Q: The target is the bacterial Coenzyme PQQ synthesis protein D (PqqD): MTAFTLNPDTQLQLNPDITFGDVDGEIIALNIQTGFFLNLNSSASYIFSLLDKATPRTLGDIYKQVQAVYDVQDDVCRSEVSGFITHCLEVGLLQQLE

The starting minibinder is: SPDPAKRALVVRLLLEAHVERRPDLGRALATAKVLELEVEDDPKDPDVQIVRAIFGGAVGATNPNGESVHRFRVERKFVPYVADAIRELPAAQ

Predicted complex (target, then binder):
Amino acid sequence: MTAFTLNPDTQLQLNPDITFGDVDGEIIALNIQTGFFLNLNSSASYIFSLLDKATPRTLGDIYKQVQAVYDVQDDVCRSEVSGFITHCLEVGLLQQLE
Amino acid sequence: SPDPAKRALVVRLLLEAHVERRPDLGRALATAKVLELEVEDDPKDPDVQIVRAIFGGAVGATNPNGESVHRFRVERKFVPYVADAIRELPAAQ
Repeated sequence: MTAFTLNPDTQLQLNPDITFGDVDGEIIALNIQTGFFLNLNSSASYIFSLLDKATPRTLGDIYKQVQAVYDVQDDVCRSEVSGFITHCLEVGLLQQLE
Repeated sequence: SPDPAKRALVVRLLLEAHVERRPDLGRALATAKVLELEVEDDPKDPDVQIVRAIFGGAVGATNPNGESVHRFRVERKFVPYVADAIRELPAAQ
């Protein structure tokens, strides 16, 4: 596993090499370059939907958006969101900007 | 059996993904019929399996019988959806 350094100022965007769609609130995504398929449950799909290919968004903003929708404590939100973001970076759904 | 809507989406994603980046796969999906699917573990990642699709009659096939082989890396729990979608691709028209 590749370790990623994440902090609230980390800028994230969808990897331009993905294609995806939504069925019943669950996203199915494919990285065109690697051939990797992923199916996201509803909460993961919501987090994914906060991102796009053109406009980067900070991890701090993602935390705020998730907390605005879900009744979750700050430390739980940060842990679960950052874990999901790390997985997306590892499999090539997202890219981190420097 | 997988949800028909999820299967239909996987077919769409396969067709969209390969026009620009995987022209050999795009030709197989458009021109050939699936002869065989095999599923094997990914040696690099225990949560991933490789769906190996064998297409017959594909343009640019490398096998003696006109077959081409394509591999998809798929999250293990999602493998049935991908495999079923590939088996149900329409024959090339």

A: All structures here are predicted, and every outcome is computed from their interfaces rather than measured.

Q: The first step is R21E+R22Y+F72L. The binder's Arg21 forms a salt bridge with target Asp17 and lies against Ile32 and Gln33. Arg22 grazes target Ile32, and Phe72 rests on target Phe37. What happens?

A: The variant ranks worse, and no reliable binding arrangement emerges. Glutamate facing the target's Asp17 could turn attraction into repulsion, though any of the three mutations may be responsible.

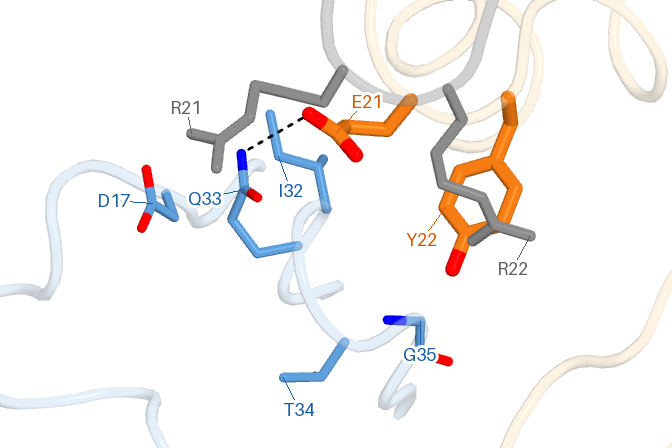
R21E and R22Y near target Asp17, Ile32 and Gln33, with old side chains gray, new ones orange and target residues blue. Only one of the repeated predictions is pictured each time, with dashes for its possible hydrogen bonds; some don't hold up in repeat predictions, and the text doesn't count them.

Q: What about L9K+L13N+E75Y? In the binder's first helix, Leu9 covers target residues Gly21 to Val23 and Ile28, while Leu13 meets Thr19, Phe20 and Ile28. Glu75, on the third strand, touches target Leu38.

A: The combination is predicted to be neutral, so the starting design stays. Neither Lys9 nor Asn13 holds a steady contact, but Tyr75 lies against target Phe36 and Leu38. That aromatic packing may offset the losses.

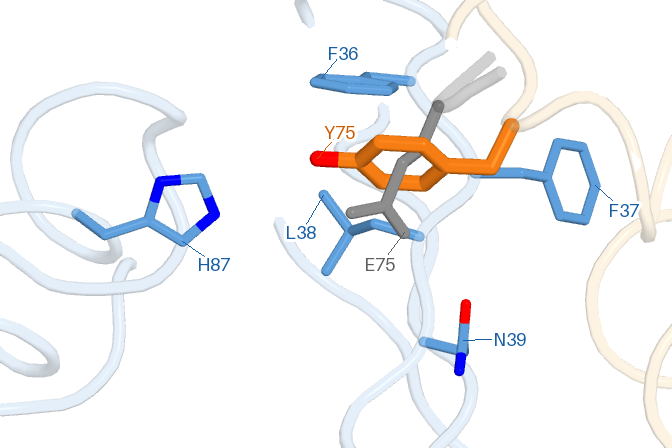
E75Y beside target Phe36, Phe37, Leu38 and Asn39.

Q: And L13R+F78Q? This replaces Leu13 again, along with Phe78, which sits in the third helix against target Ile28, Phe37 and Asn39.

A: Predicted binding is essentially unchanged, and neither mutation is kept. Arg13 finds no lasting partner. Gln78 hydrogen-bonds to target Asn39, and binder Leu15 picks up target Phe37, perhaps compensating. Leu13 seems replaceable, at least in these combinations.

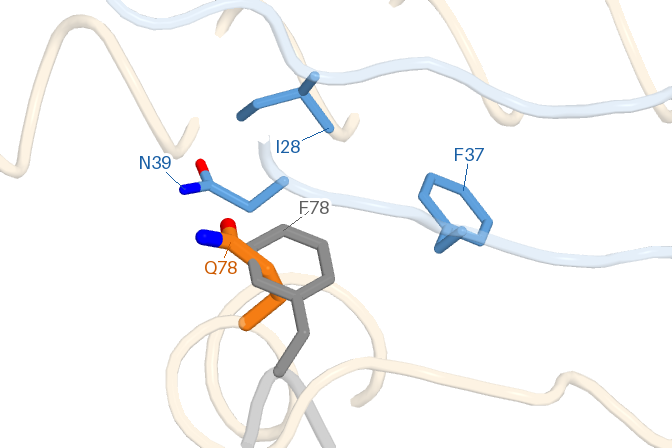
F78Q with target Ile28, Phe37 and Asn39.

Q: How does L9A+R71E+V82L fare? Leu9 covers the patch around target Val23, Arg71 has no steady partner, and Val82 touches target Phe37.

A: The predicted effect is negative, and the binder's placement becomes uncertain. Alanine could leave a gap, or leucine could crowd the target's Phe37, but the causes cannot be separated.

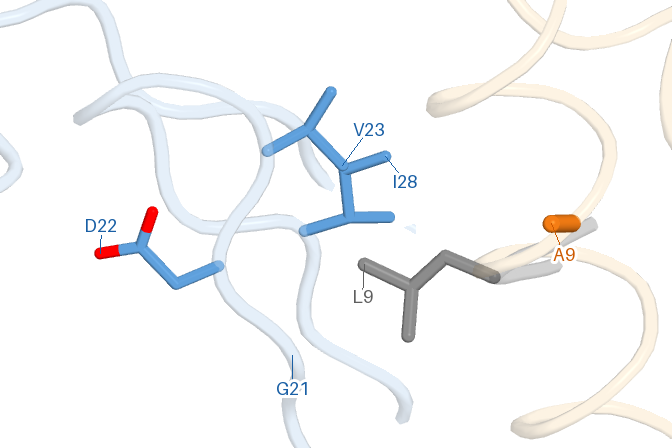
L9A next to target Gly21, Asp22, Val23 and Ile28.

Q: Take L9F+R21I+R22F. It puts hydrophobic replacements at Leu9, at Arg21, the partner of target Asp17, and at Arg22, just beside target Ile32.

A: Predicted binding is reduced, with no trustworthy model of the complex. Both variants that replace these two arginines rank worse, so losing the salt bridge is a possible but unproven cause.

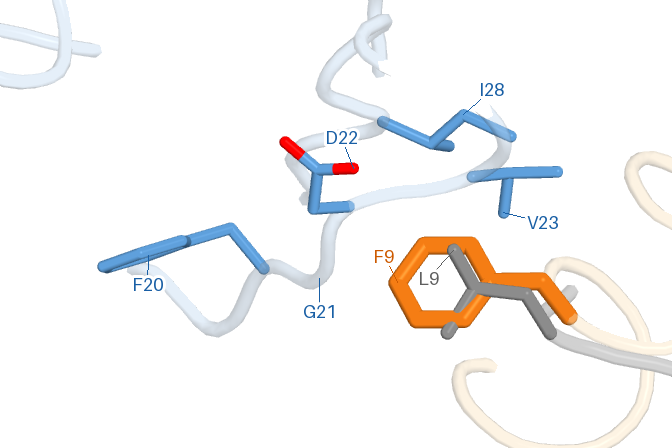
L9F among target Phe20, Gly21, Val23 and Ile28.

Q: What does L13M+A17L+V48A do? Besides Leu13, on target Thr19, Phe20 and Ile28, it changes Ala17, against target Ile32, and Val48, in the second strand against target Phe36.

A: It ranks worse and yields no dependable binding geometry. Since position 13 has tolerated bigger changes, extra bulk at 17 or lost packing at 48 seems the likelier cause.

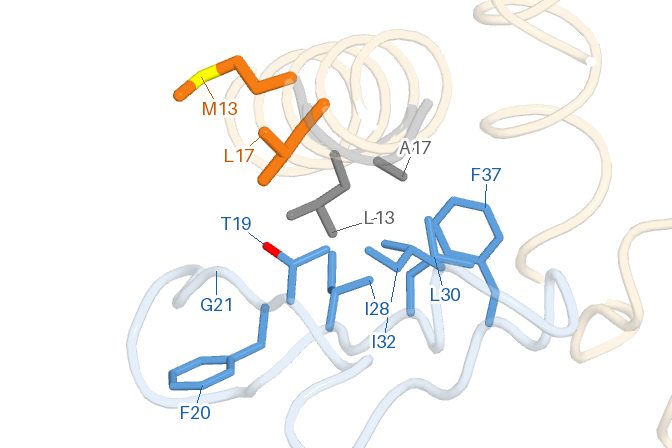
L13M and A17L facing target Thr19, Phe20, Ile28 and Ile32.

Q: Next is H18M alone. His18 is in the first helix and has no steady contact with the target.

A: The modelled interface improves greatly, making this the best design so far. Met18 has no steady contact either. Elsewhere, binder Glu20 meets target Ile32, Arg21 trades packing on that residue for a hydrogen bond to its backbone, and Glu75 reaches target Phe36. Methionine may help the helix settle, but its own contacts do not explain the gain.

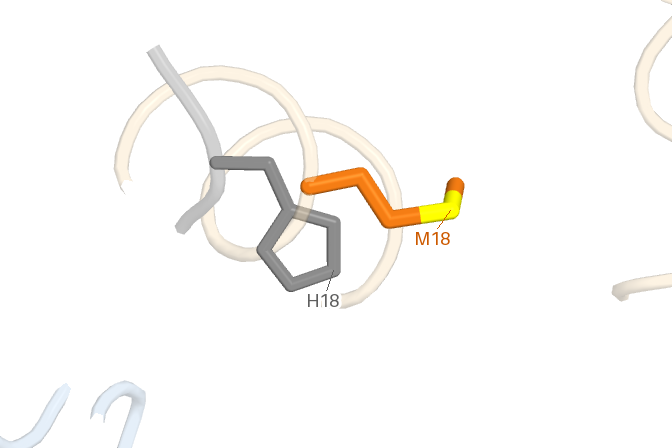
H18M, with no target residue near enough to be drawn.

Q: With Met18 carried forward, what does L9A do by itself? Leu9 still spans target Gly21, Asp22, Val23 and Ile28.

A: It is predicted to be strongly deleterious. Ala9 only brushes target Val23 and Ile28, and a salt bridge from binder Lys6 to target Glu26 does not compensate. Lost packing is plausible, but Lys9 was tolerated in an earlier combination without steady contacts, so the need for leucine may depend on context.

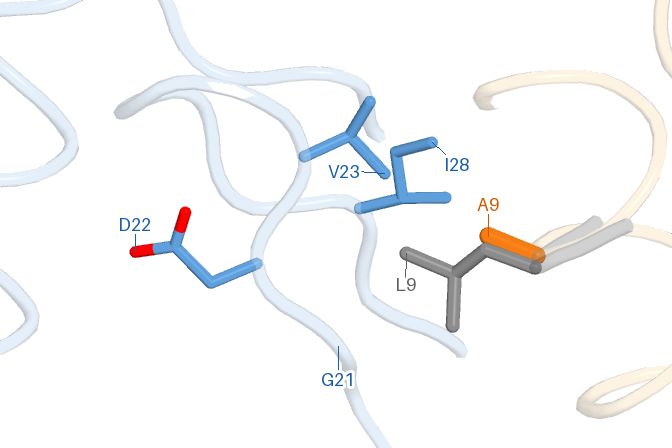
L9A opposite target Gly21, Asp22, Val23 and Ile28.

Q: And K6E+E20M+V48T? Lys6 lies against target Val23 and Ile28 and hydrogen-bonds to Asn39. Glu20 touches target Ile32, and Val48 touches target Phe36.

A: This ranks far worse. Met20 and Thr48 keep their partners, but Glu6 retains only target Ile28, and several packing contacts vanish elsewhere. Placing a negative charge near the target's acidic Asp24 and Glu26 is a likely contributor, though it is not tested alone.

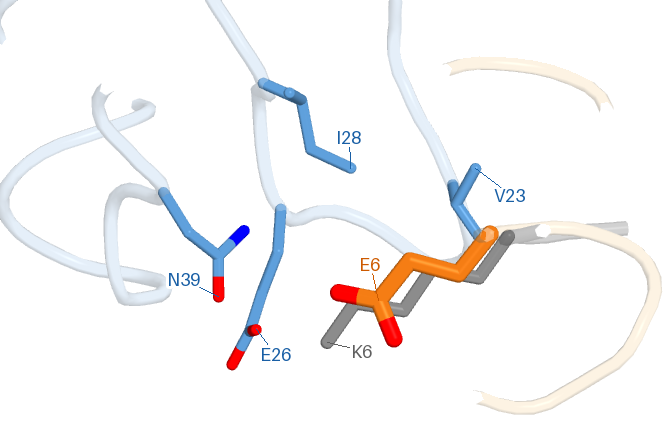
K6E near target Val23, Glu26, Ile28 and Asn39.

Q: Consider L14N+E75T+F78I. Leu14 rests on target Phe37. Glu75 pairs with that residue's backbone and touches Phe36 and Leu38, while Phe78 contacts target Ile28 and Phe37 through Asn39.

A: The predicted effect is positive, and all three mutations enter the best design so far. The binder shifts position. Asn14 hydrogen-bonds to target Thr19 and the backbones of Phe20 and Ile28, while packing against Leu30 and Phe37. Thr75 keeps the strand pairing and adds a hydrogen bond to the target's Asn39 backbone. Ile78 holds target Ile28, Phe37 and Asn39, and Lys6 now forms a salt bridge with target Asp24.

Small polar side chains can satisfy exposed backbone groups, which may explain the gain, but the credit belongs to the set.

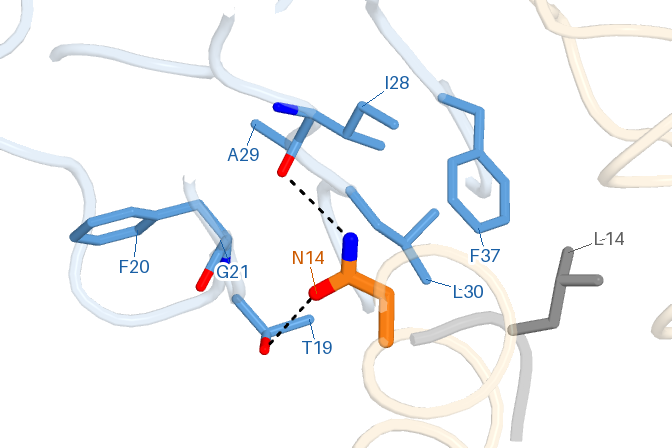
L14N with target Thr19, Phe20, Ile28, Leu30 and Phe37, the old binder superimposed on the new arrangement.

Q: What about R7G? In this arrangement, the binder's Arg7 forms a salt bridge with target Glu26.

A: The modelled interface deteriorates sharply. Gly7 merely skims target Val23 and Ile28, and Thr75 loses its packing against target Asn39. Glycine removes the charge pair and tends to destabilize helices, so both effects may count.

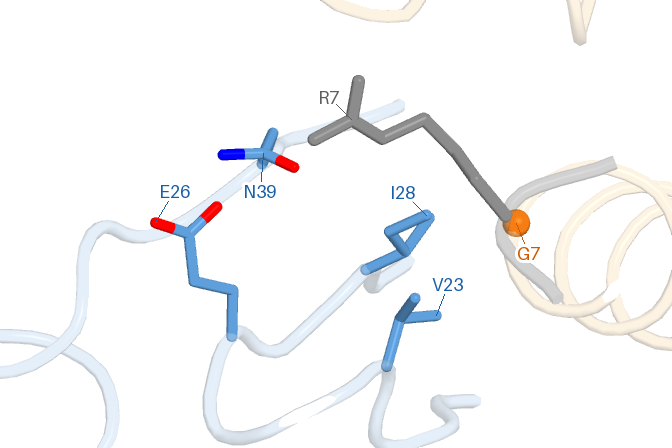
R7G beside target Val23, Glu26 and Ile28.

Q: And V10A, further along that helix, where valine sits against target Gly21, Val23 and Ile28?

A: The ranking hardly moves, and Val10 stays. Ala10 makes only faint contact with target Val23 and Ile28. This packing appears dispensable, or alanine's preference for helices offsets its loss.

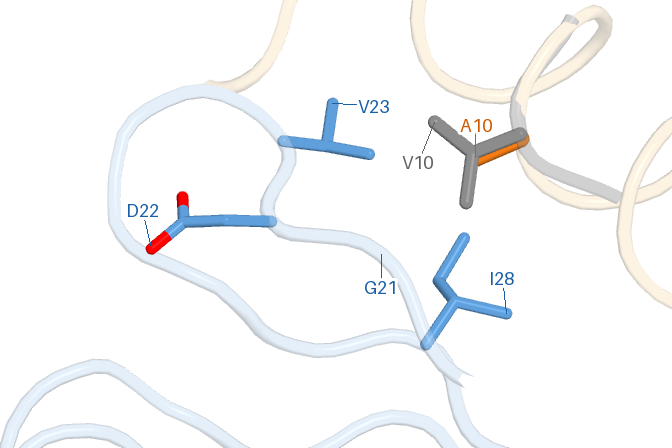
V10A facing target Gly21, Val23 and Ile28.

Q: How about V11I+N14Y+V74F? Val11 touches target Ile28 and Phe37, Asn14 bonds to target Thr19 and nearby backbone, and Val74 lies against target Phe37.

A: Predicted binding is greatly reduced, and the complex cannot be modelled with confidence. All three side chains grow around the same target ring, suggesting crowding, and tyrosine is unlikely to reproduce the asparagine's hydrogen bonds.

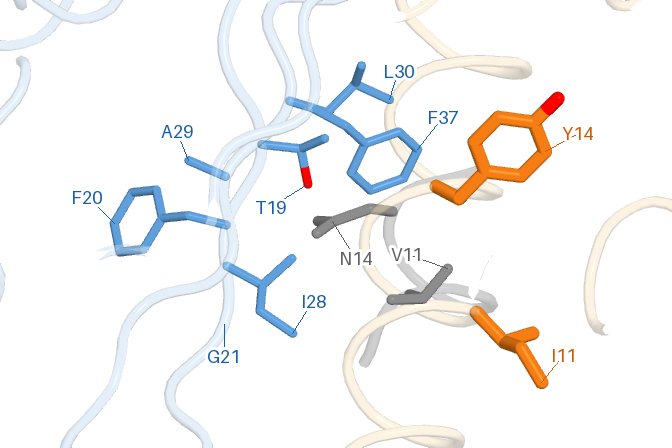
N14Y and V11I near target Thr19, Ile28 and Phe37, the variant superimposed on the earlier design's arrangement.

Q: What follows from T75R+V82T? Thr75 bonds to the backbones of target Phe37 and Asn39 and touches Leu38. Val82 packs against target Phe37.

A: The pair ranks far worse, leaving no convincing placement for the binder. Arginine may fit poorly where threonine meets the backbone, or a hydroxyl at 82 may be unwelcome in a hydrophobic contact. Either could suffice.

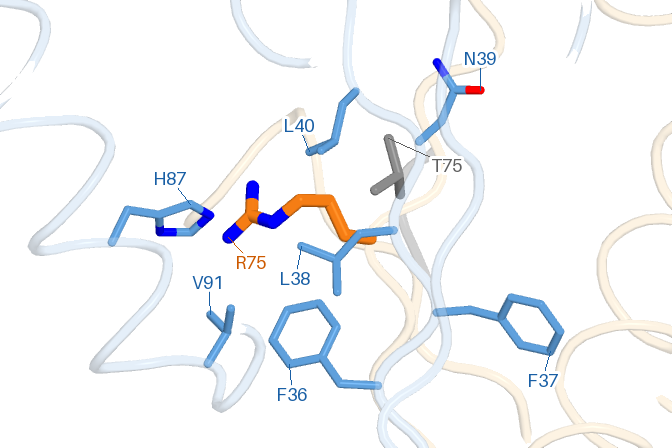
T75R near target Phe37, Leu38 and Asn39, the variant overlaid on the earlier design's arrangement.

Q: Then D47N? Asp47 is in a binder loop, without a steady target partner.

A: It is predicted to be neutral and is not kept. Asn47 makes no steady contact either, so this charge probably matters little to the interface.

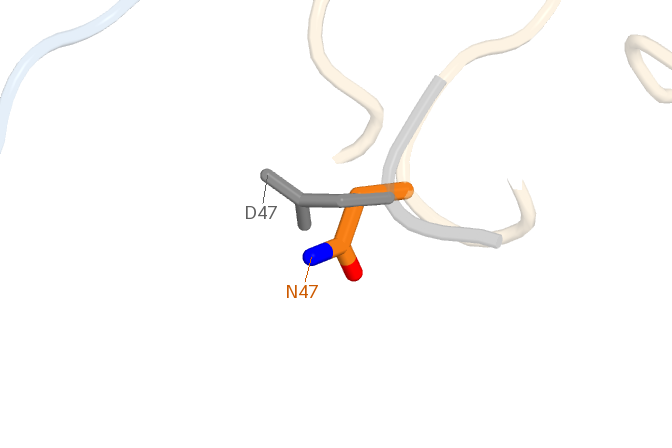
D47N, with no target residue close enough to show.

Q: And H70F+R71E, on the third strand? His70 has no steady target contact, and Arg71 just grazes target Thr34 and Gly35.

A: The modelled interface improves, and both mutations join the best design so far. Their own contacts are much as before. Binder Phe72 gains target Leu30, while Arg22 loses its packing on target Ile32 and Val48 leaves target Phe36. A subtle adjustment of the strand is possible, but the contacts offer no clear explanation.

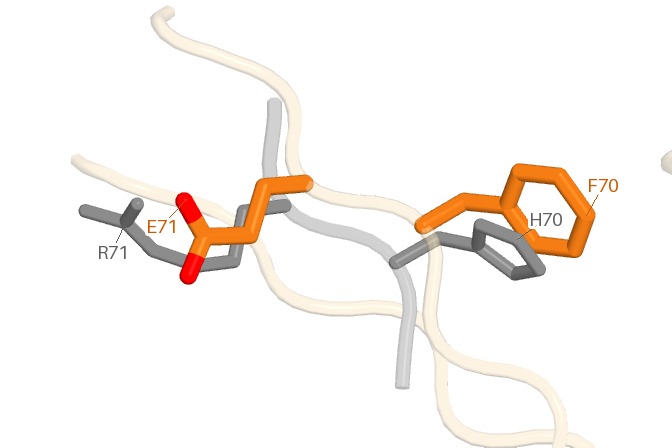
R71E and H70F, with no target residue within drawing range.

Q: What does N14Y do alone? Asn14 hydrogen-bonds to target Thr19 and the Phe20 and Ile28 backbones, and touches Leu30 and Phe37.

A: The predicted effect is negative. Tyr14 hardly reaches target Phe37, and the hydrogen bonds disappear. The binder shifts, breaking the salt bridge between its Lys6 and target Asp24. A compact amide apparently suits this site better than a large ring.

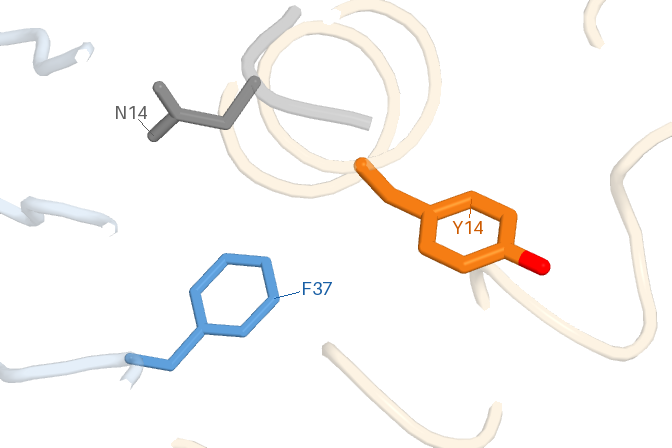
N14Y with target Phe37, the old binder overlaid on the new arrangement.

Q: Which design is best overall?

A: The one carrying L14N+H18M+H70F+R71E+E75T+F78I. It ranks far better than the start and has a confidently predicted interface: SPDPAKRALVVRLNLEAMVERRPDLGRALATAKVLELEVEDDPKDPDVQIVRAIFGGAVGATNPNGESVFEFRVTRKIVPYVADAIRELPAAQ

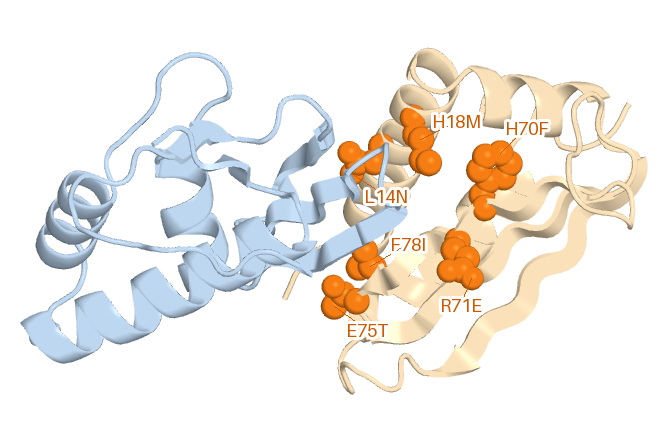
The final complex, with the target pale blue, the binder pale orange and side chains that differ from the start as orange spheres.

Q: So what does this target want from a binder?

A: The predictions favor a helix and a strand that enclose the target's Phe37. Binder Arg73 and Thr75 pair through their backbones with target Gly35 and Phe37, while hydrophobic Val11, Leu15, Val74, Ile78 and Val82 surround the ring. Position 14 favors a small hydrogen-bonding side chain that can reach target Thr19 and the neighboring backbone. Positive charges at binder positions 6, 7 and 77 complement target Asp24 and Glu26.

Methionine is favored over histidine at 18, and in the final model it lies against target Leu30 and Ile32. Phe70 and Glu71 are favored as a pair, for unclear reasons, while positions 10 and 47 tolerate modest changes.

The clearest things to avoid are glycine at 7, tyrosine at 14 and, at least before the binder shifts, alanine at 9. Combined mutations also caution against a negative charge at 6, replacing Arg21 and Arg22 together, and extra bulk around the target's Phe37.